# Side-chain replacements in a nanobody against a Bacteroidota response regulatory domain

The target is a response regulatory domain-containing protein from Bacteroidota.

Target sequence: MKEIKILIVENEVGYIETAFEYMNDLYYDNRLDFKIIAKSQDLPSNQNLENYDIIFLDISLAKSSELDGIGILRKINSDNILIKKLVILTGNHNIQEKLKENGLGVYPIVTKPIDFNDLLKVIG

Starting nanobody, numbered sequentially along the chain: DVQLQESGGGLVQAGGSLRLSCAASGSISSFLAVGWWRQAPGKEREFVARIFDNVKIKLADSVKGRFTISIDSAENTLALQMNRLKPEDTAVYYCFAFARYQYWGQGTQVTVSS

Modelled complex:
Amino acid sequence: MKEIKILIVENEVGYIETAFEYMNDLYYDNRLDFKIIAKSQDLPSNQNLENYDIIFLDISLAKSSELDGIGILRKINSDNILIKKLVILTGNHNIQEKLKENGLGVYPIVTKPIDFNDLLKVIG
Amino acid sequence: DVQLQESGGGLVQAGGSLRLSCAASGSISSFLAVGWWRQAPGKEREFVARIFDNVKIKLADSVKGRFTISIDSAENTLALQMNRLKPEDTAVYYCFAFARYQYWGQGTQVTVSS
């Protein structure tokens, strides 16, 4: 079976690690190859970003992160990075309006607090 | 909704033992996962131990051989037995439960003096 490469940009590691380990073990037969990073400076190279099947991006990253999620989206856009699937994690109900104000596109959204079923649905 | 309450923290000398408990408002065995994270002053939260489906245990490398995680069905609690404690184990310990959502307790302080 083909591995699914997933990058998760999220500073709240506890939930993400638990959820993805559980899904990997119980739903995906260990086919998920996922990596969690908390800060924009830990992002892989542009070429390596394009190799992920799914990127989950939290809009609200820690202050120690050089860019927040909007900043990362702007970087992806300005560098013409081709992302296969990008999913936004947010507690902000106004995120689509904020994306529009920044000249950014429309993305699938998983609302915080994260419902485990929404993760399963988005991964497929 | 689910509420979690930790107890059993305190001050202990290095080499000593403590047992933490976490009580849940619902059945502790009904969650997909239960476990513990900890946070030392000025550091990020770090994984300590968890149980998947009441049977699959994982412990952080730093605590293997010293800590034991278990579900006490009679008391409806999650327990963390901590032996041979080191000053590096000083932290606030948080219980978590995972199902549709993830739930956290308020934390209990563990302080290990040299």
């Amino acid at each position: 079976m083909k591995e699914i490469k997933i990058l998760i940009v999220e500073n709240e590691v506890g939930y993400i690690e638990t959820a993805f380990e559980y899904m990997n073990d119980l739903y995906y037969d260990n086919r998920l190859d996922f990596k969690i990073i908390a800060k924009s400076q830990d992002l892989p190279s542009n070429q390596n970003l394009e190799n992920y099947d799914i990127i989950f991006l939290d809009i609200s990253l820690a202050k120690s992160s050089e860019l927040d999620g909007i900043g990362i989206l702007r970087k992806i856009n300005s560098d013409n990075i081709l992302i296969k699937k990008l999913v936004i994690l947010t507690g902000n109900h106004n995120i689509q309006e904020k994306l529009k104000e920044n000249g950014l596109g429309v993305y699938p959204i998983v609302t915080k607090p994260i419902d485990f079923n929404d993760l399963l649905k988005v991964i497929g | 909704d689910v509420q979690l309450q930790e107890s059993g923290g305190g001050l202990v000398q290095a080499g000593g033992s403590l047992r933490l408990s976490c009580a849940a408002s619902g059945s502790i065995s009904s969650f997909l996962a239960v476990g513990w994270w900890r946070q030392a002053p000025g550091k990020e939260r770090e994984f300590v131990a968890r149980i998947f489906d009441n049977v699959k245990i994982k412990l952080a490398d730093s605590v293997k051989g010293r800590f034991t995680i278990s579900i006490d069905s009679a008391e409806n609690t999650l327990a963390l037995q901590m032996n041979r404690l080191k000053p590096e184990d000083t932290a606030v310990y948080y219980c978590f439960a995972f199902a549709r959502y993830q739930y956290w307790g308020q934390g209990t302080q563990v302080t290990v003096s040299s």

Nothing here is measured in a lab: the structures and the effect of each replacement come from computed predictions.

## Position 100 in CDR3

The first variant, Arg100Phe, is predicted to bind far more weakly than the starting design. The binder's Arg100 lies against target Asp115 and forms a salt bridge with it, while its backbone hydrogen-bonds to that of target Phe116. With phenylalanine, the nanobody cannot be placed reliably. A neutral ring offers the aspartate no countercharge, which probably contributes.

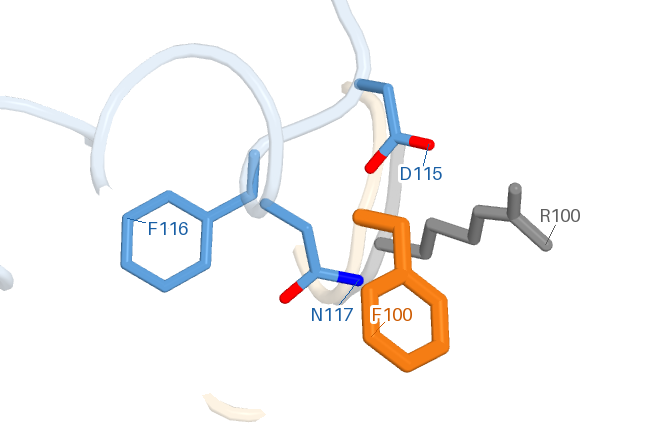
Arg100Phe laid onto the earlier design's pose, with the old side chain gray, the new one orange, and target Asp115, Phe116 and Asn117 blue. Dashes in these pictures mark polar contacts in a single prediction; the description keeps to bonds found in a majority of the models.

Arg100Ile also underperforms badly in silico and yields no trustworthy arrangement. An aliphatic side chain apparently substitutes for the charge no better than an aromatic one, and the starting design remains the running best.

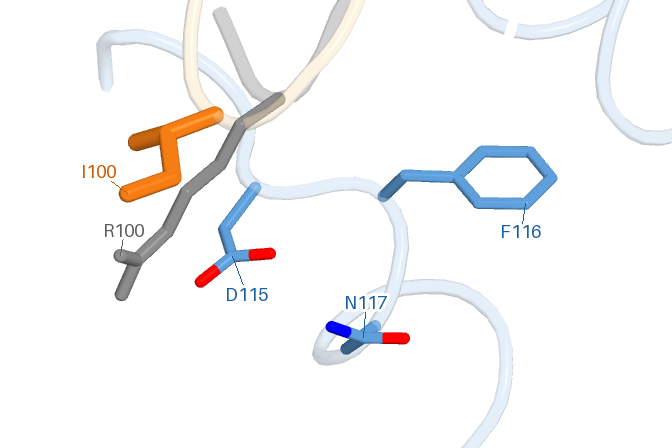
Arg100Ile beside target Asp115, Phe116 and Asn117.

## CDR1 and CDR2 near the target helix

Leu32Pro, in CDR1, is predicted to destabilize the complex greatly. Leucine rests against target Tyr22 and Phe116, whereas the variant has no dependable binding mode. Proline has less reach and restricts the backbone, so it may both withdraw from these rings and distort the loop.

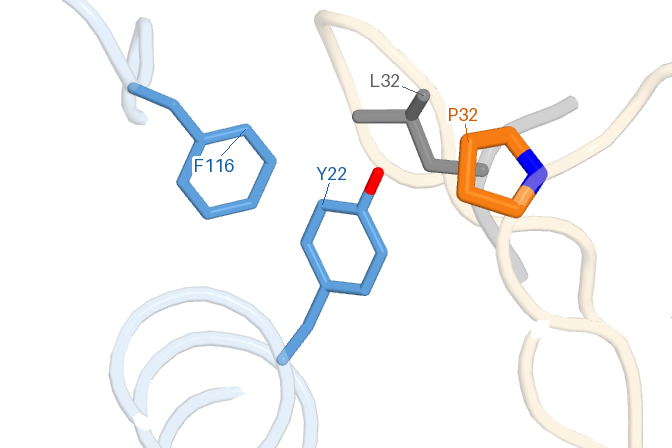
Leu32Pro with target Tyr22 and Phe116.

In CDR2, Arg50His is predicted to bind more weakly than the running best. The arginine only grazes target Glu21, yet histidine leaves the nanobody's placement uncertain. So slight a contact hardly explains the loss, although a positive charge near the glutamate could help at a distance.

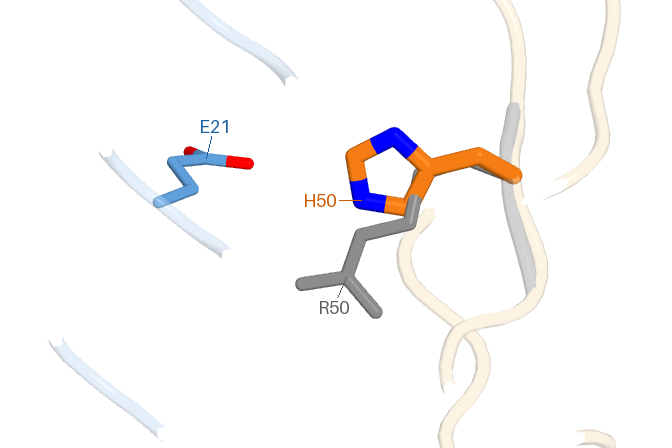
Arg50His laid onto the earlier design's pose, near target Glu21.

Arg50Tyr underperforms by a wide margin in silico, again without a reliable complex. Both replacements exchange a flexible cation for a largely neutral ring, so either charge or fit could be responsible.

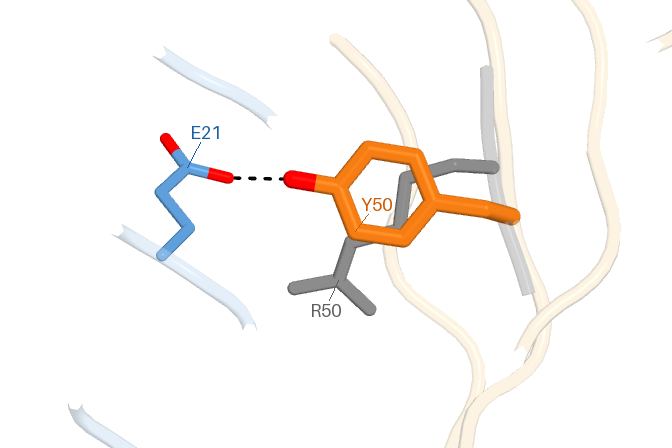
Arg50Tyr with target Glu21.

## CDR3 and the charged flank of CDR2

Much weaker binding is predicted for Ala99Ile. This CDR3 alanine makes only glancing contact with target Phe116, and the variant cannot be positioned with confidence. The contacts give no clear reason; perhaps the loop cannot accommodate a larger, branched side chain.

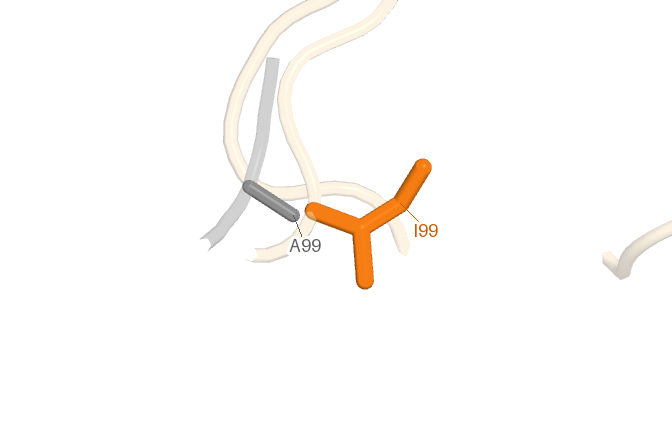
Ala99Ile, with no target residue close enough to be drawn.

Lys58Val is predicted to destabilize the complex severely. The CDR2 lysine forms a salt bridge with target Glu21, which a short, uncharged valine cannot do. No credible arrangement emerges, suggesting that this charge pair helps hold CDR2 on the helix.

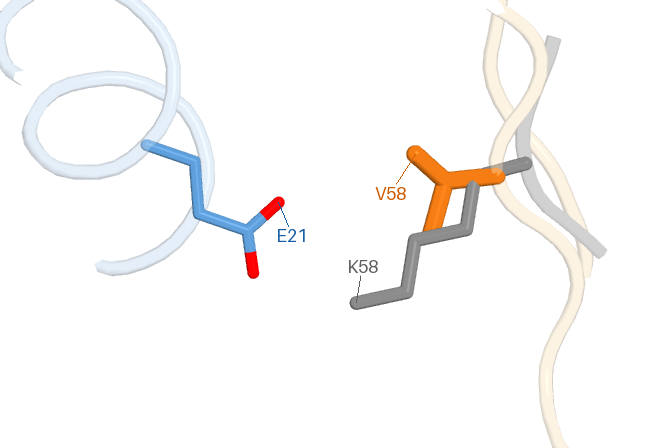
Lys58Val with target Glu21.

Gln102Ile, in CDR3, is predicted to bind more tightly and becomes the running best. Isoleucine lies against target Tyr15 just as glutamine does, and its nonpolar surface plausibly suits the ring better. The binder's framework also gains contacts, Trp37 with target Glu17 and Trp104 with target Gly14, so some of the benefit may come from a small adjustment in seating.

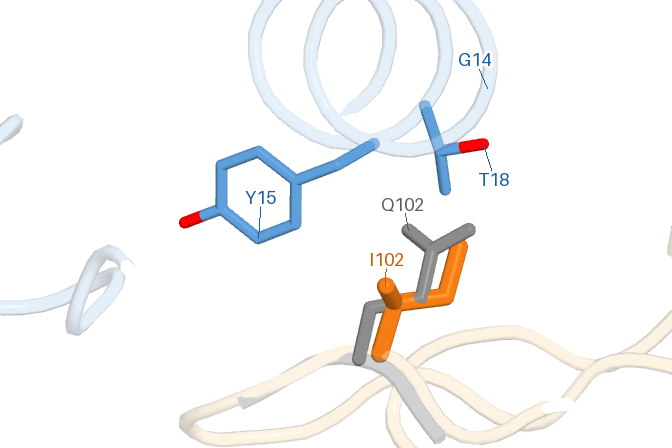
Gln102Ile among target Gly14, Tyr15 and Thr18.

Added to the Ile102 design, Arg100Tyr underperforms in silico. The salt bridge to target Asp115 and the backbone hydrogen bond to target Phe116 disappear, and the tyrosine merely brushes target Tyr15, Pro113 and Ile114. Binder Phe52 picks up target Asp25, but binder Phe96, Phe98 and Tyr101 lose touch with target Thr18, Tyr22 and Ile114, respectively. Arginine thus seems to help position much of CDR3.

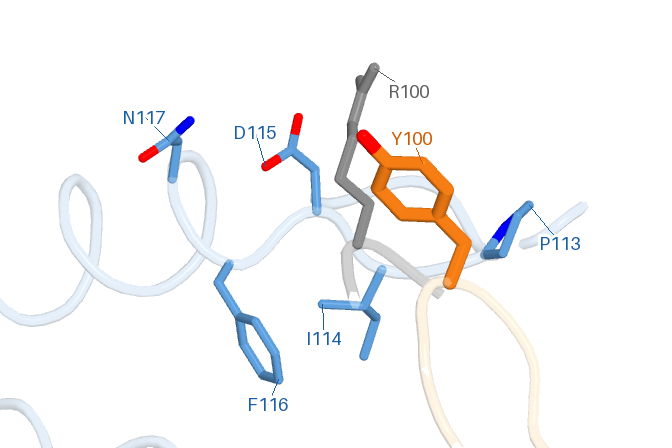
Arg100Tyr alongside the target stretch from Pro113 to Asn117.

## Around target Tyr22 and the Pro113 loop

Leu32Lys is predicted to stabilize the complex, so the running best now carries both Lys32 and Ile102. Like leucine, the lysine sits against target Tyr22 and Phe116, and it forms no salt bridge, so the contacts alone do not explain the gain. Its methylene chain may preserve the packing while its charge complements a generally acidic target. Unlike proline, it puts no special constraint on the backbone.

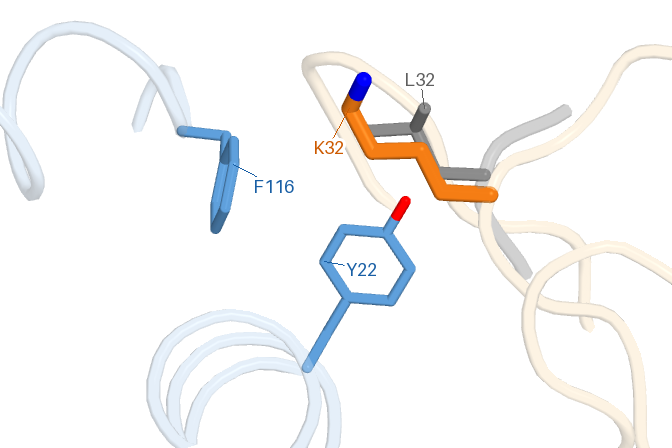
Leu32Lys with target Tyr22 and Phe116.

Against this new running best, Tyr101Ile is predicted to bind more weakly. The CDR3 tyrosine spans target Pro113, Ile114 and Asp115, while isoleucine reaches only the proline. Binder Arg100 regains packing against target Asp115, evidently without making up the difference. A broad ring probably covers this loop better than a compact, branched group.

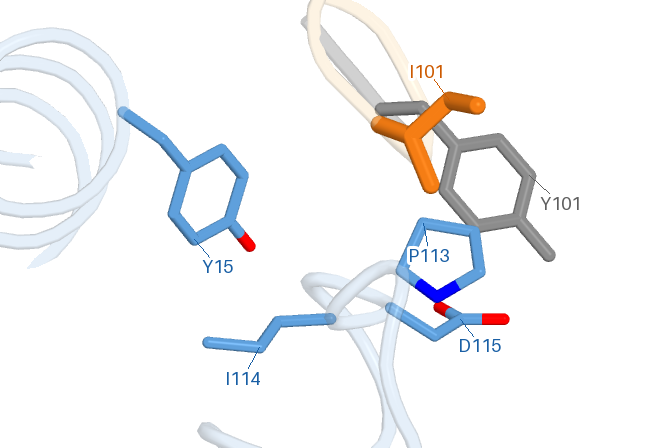
Tyr101Ile with target Tyr15, Pro113, Ile114 and Asp115.

Phe52His heavily underperforms the running best in silico. The CDR2 phenylalanine leans on target Glu21 and Tyr22, and with histidine the binding geometry is unresolved. A ring alone seems insufficient here, since histidine is smaller and more polar.

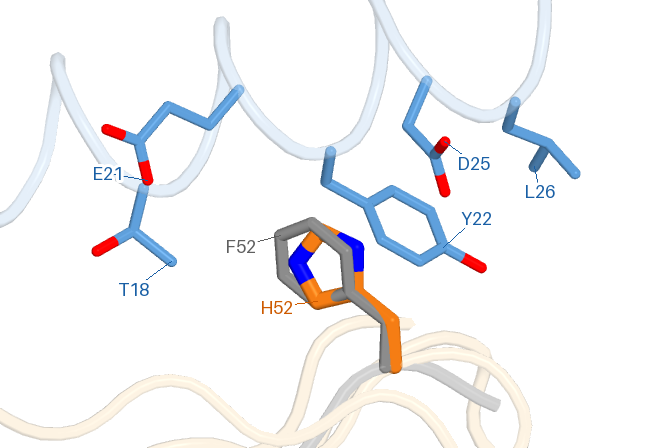
Phe52His facing target Thr18, Glu21, Tyr22, Asp25 and Leu26.

With Arg100Gly, predicted binding is far weaker. Glycine keeps the backbone hydrogen bond to target Phe116 but loses the salt bridge to target Asp115. Extra loop flexibility may add to the cost, but the missing positive charge is the explanation that fits every replacement tried here.

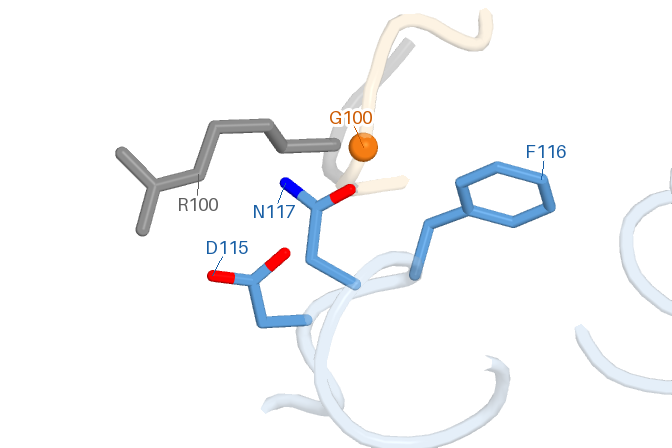
Arg100Gly beside target Asp115, Phe116 and Asn117.

## Aromatic contacts along the helix face

Phe98Val is predicted to destabilize the complex greatly. This CDR3 phenylalanine nestles among target Tyr15, Thr18, Ala19, Tyr22 and Phe116, and the valine variant has no convincing placement. Valine is also hydrophobic, but is probably too short to fill that space.

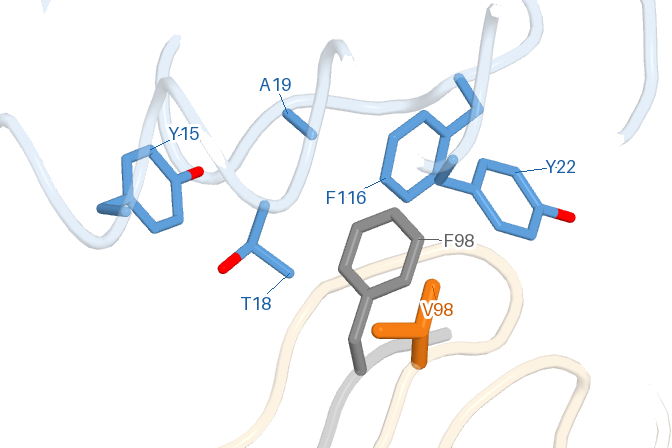
Phe98Val among target Tyr15, Thr18, Ala19, Tyr22 and Phe116.

Phe52Glu is predicted to bind much more weakly, and its position on the target is uncertain. It removes the ring that meets target Glu21 and Tyr22, as the histidine replacement does. It would also bring a negative charge near target Glu21 and Asp25, where repulsion is likely.

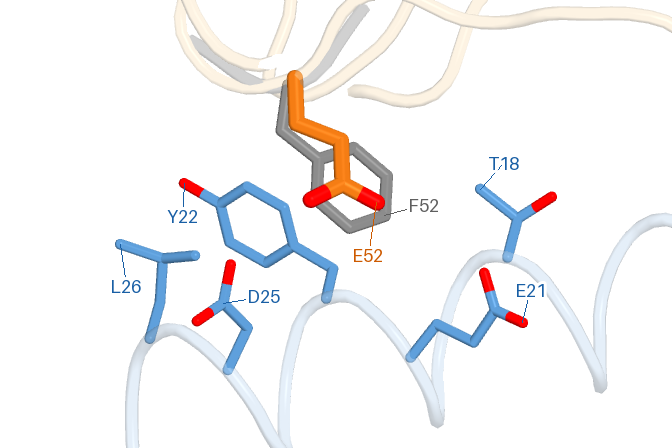
Phe52Glu laid onto the earlier design's pose, with target Thr18, Glu21, Tyr22, Asp25 and Leu26.

In silico, Phe98Thr underperforms by a large margin. Of the phenylalanine's partners, threonine retains only target Tyr22, and the nanobody shifts. Binder Trp37 leaves target Val13 to touch and hydrogen-bond with target Thr18, and binder Arg50 forms a salt bridge with target Glu21. Meanwhile, binder Lys32 loses target Phe116 and binder Phe52 loses target Glu21. The new polar interactions apparently cannot repay the lost aromatic packing.

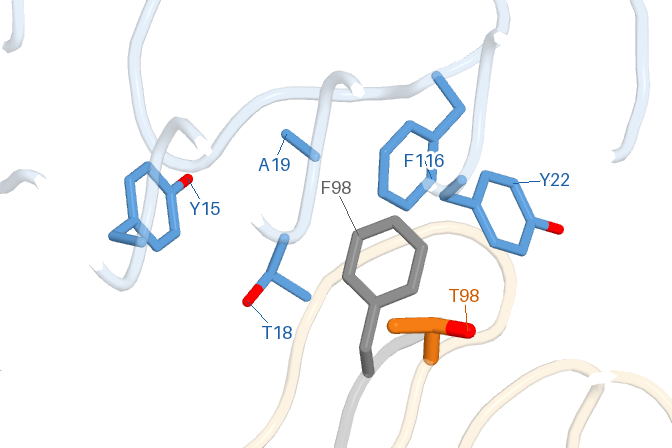
Phe98Thr with target Tyr15, Thr18, Ala19, Tyr22 and Phe116.

Phe98Tyr is predicted to bind far more weakly, although it adds only a hydroxyl. The ring still meets target Ala19, Tyr22 and Phe116, but no longer Tyr15 or Thr18. Binder Phe52 gains target Leu26 and binder Ile102 gains target Thr18, while binder Trp37 parts from target Val13 and Glu17. The site may be too snug or too nonpolar for the hydroxyl. Together with valine and threonine, this points to a close match to phenylalanine's size and character.

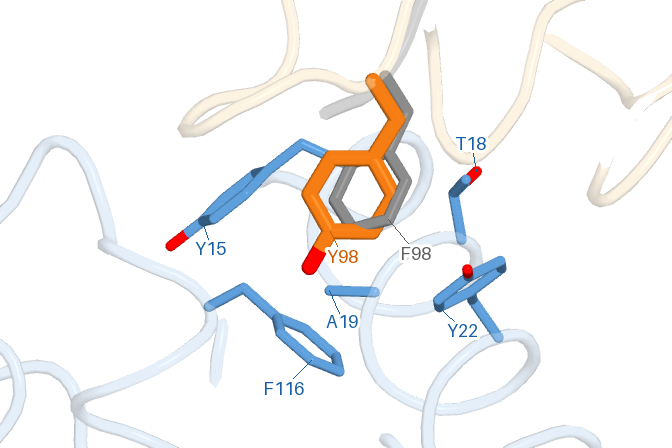
Phe98Tyr with target Tyr15, Thr18, Ala19, Tyr22 and Phe116.

## The whole interface

The best design overall combines Gln102Ile and Leu32Lys. It far outperforms the starting nanobody in silico, though its interface is predicted with only moderate confidence.

Final sequence: DVQLQESGGGLVQAGGSLRLSCAASGSISSFKAVGWWRQAPGKEREFVARIFDNVKIKLADSVKGRFTISIDSAENTLALQMNRLKPEDTAVYYCFAFARYIYWGQGTQVTVSS

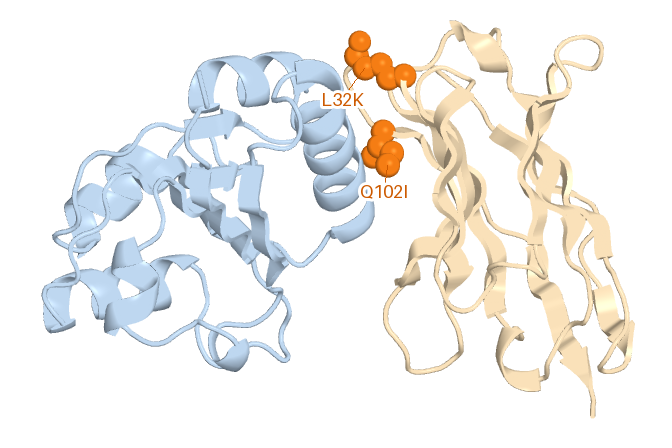
The final complex, with the target pale blue, the binder pale orange, and the Leu32Lys and Gln102Ile side chains as orange spheres.

For this target, the predictions favor an aromatic center flanked by positive charges. On the binder, that means phenylalanine at 98 between the target helix and Phe116, phenylalanine at 52 against target Glu21 and Tyr22, and tyrosine at 101 across the target's Pro113 loop. Binder Arg100 and Lys58 supply the countercharges for target Asp115 and Glu21, and binder Arg50 is preferred over the rings tried despite its marginal contact. Binder Asp53 hydrogen-bonds to target Tyr22 and binder Lys56 pairs with target Asp25, but neither is tested by replacement.

The modelled gains come from side chains that keep their partners while changing chemistry: a nonpolar isoleucine at 102 against target Tyr15, and a long, positive lysine at 32 against target Tyr22 and Phe116. The predictions disfavor removing the charges at binder positions 50, 58 and 100, making the central phenylalanines smaller or more polar, adding branched bulk at 99, and placing proline at 32.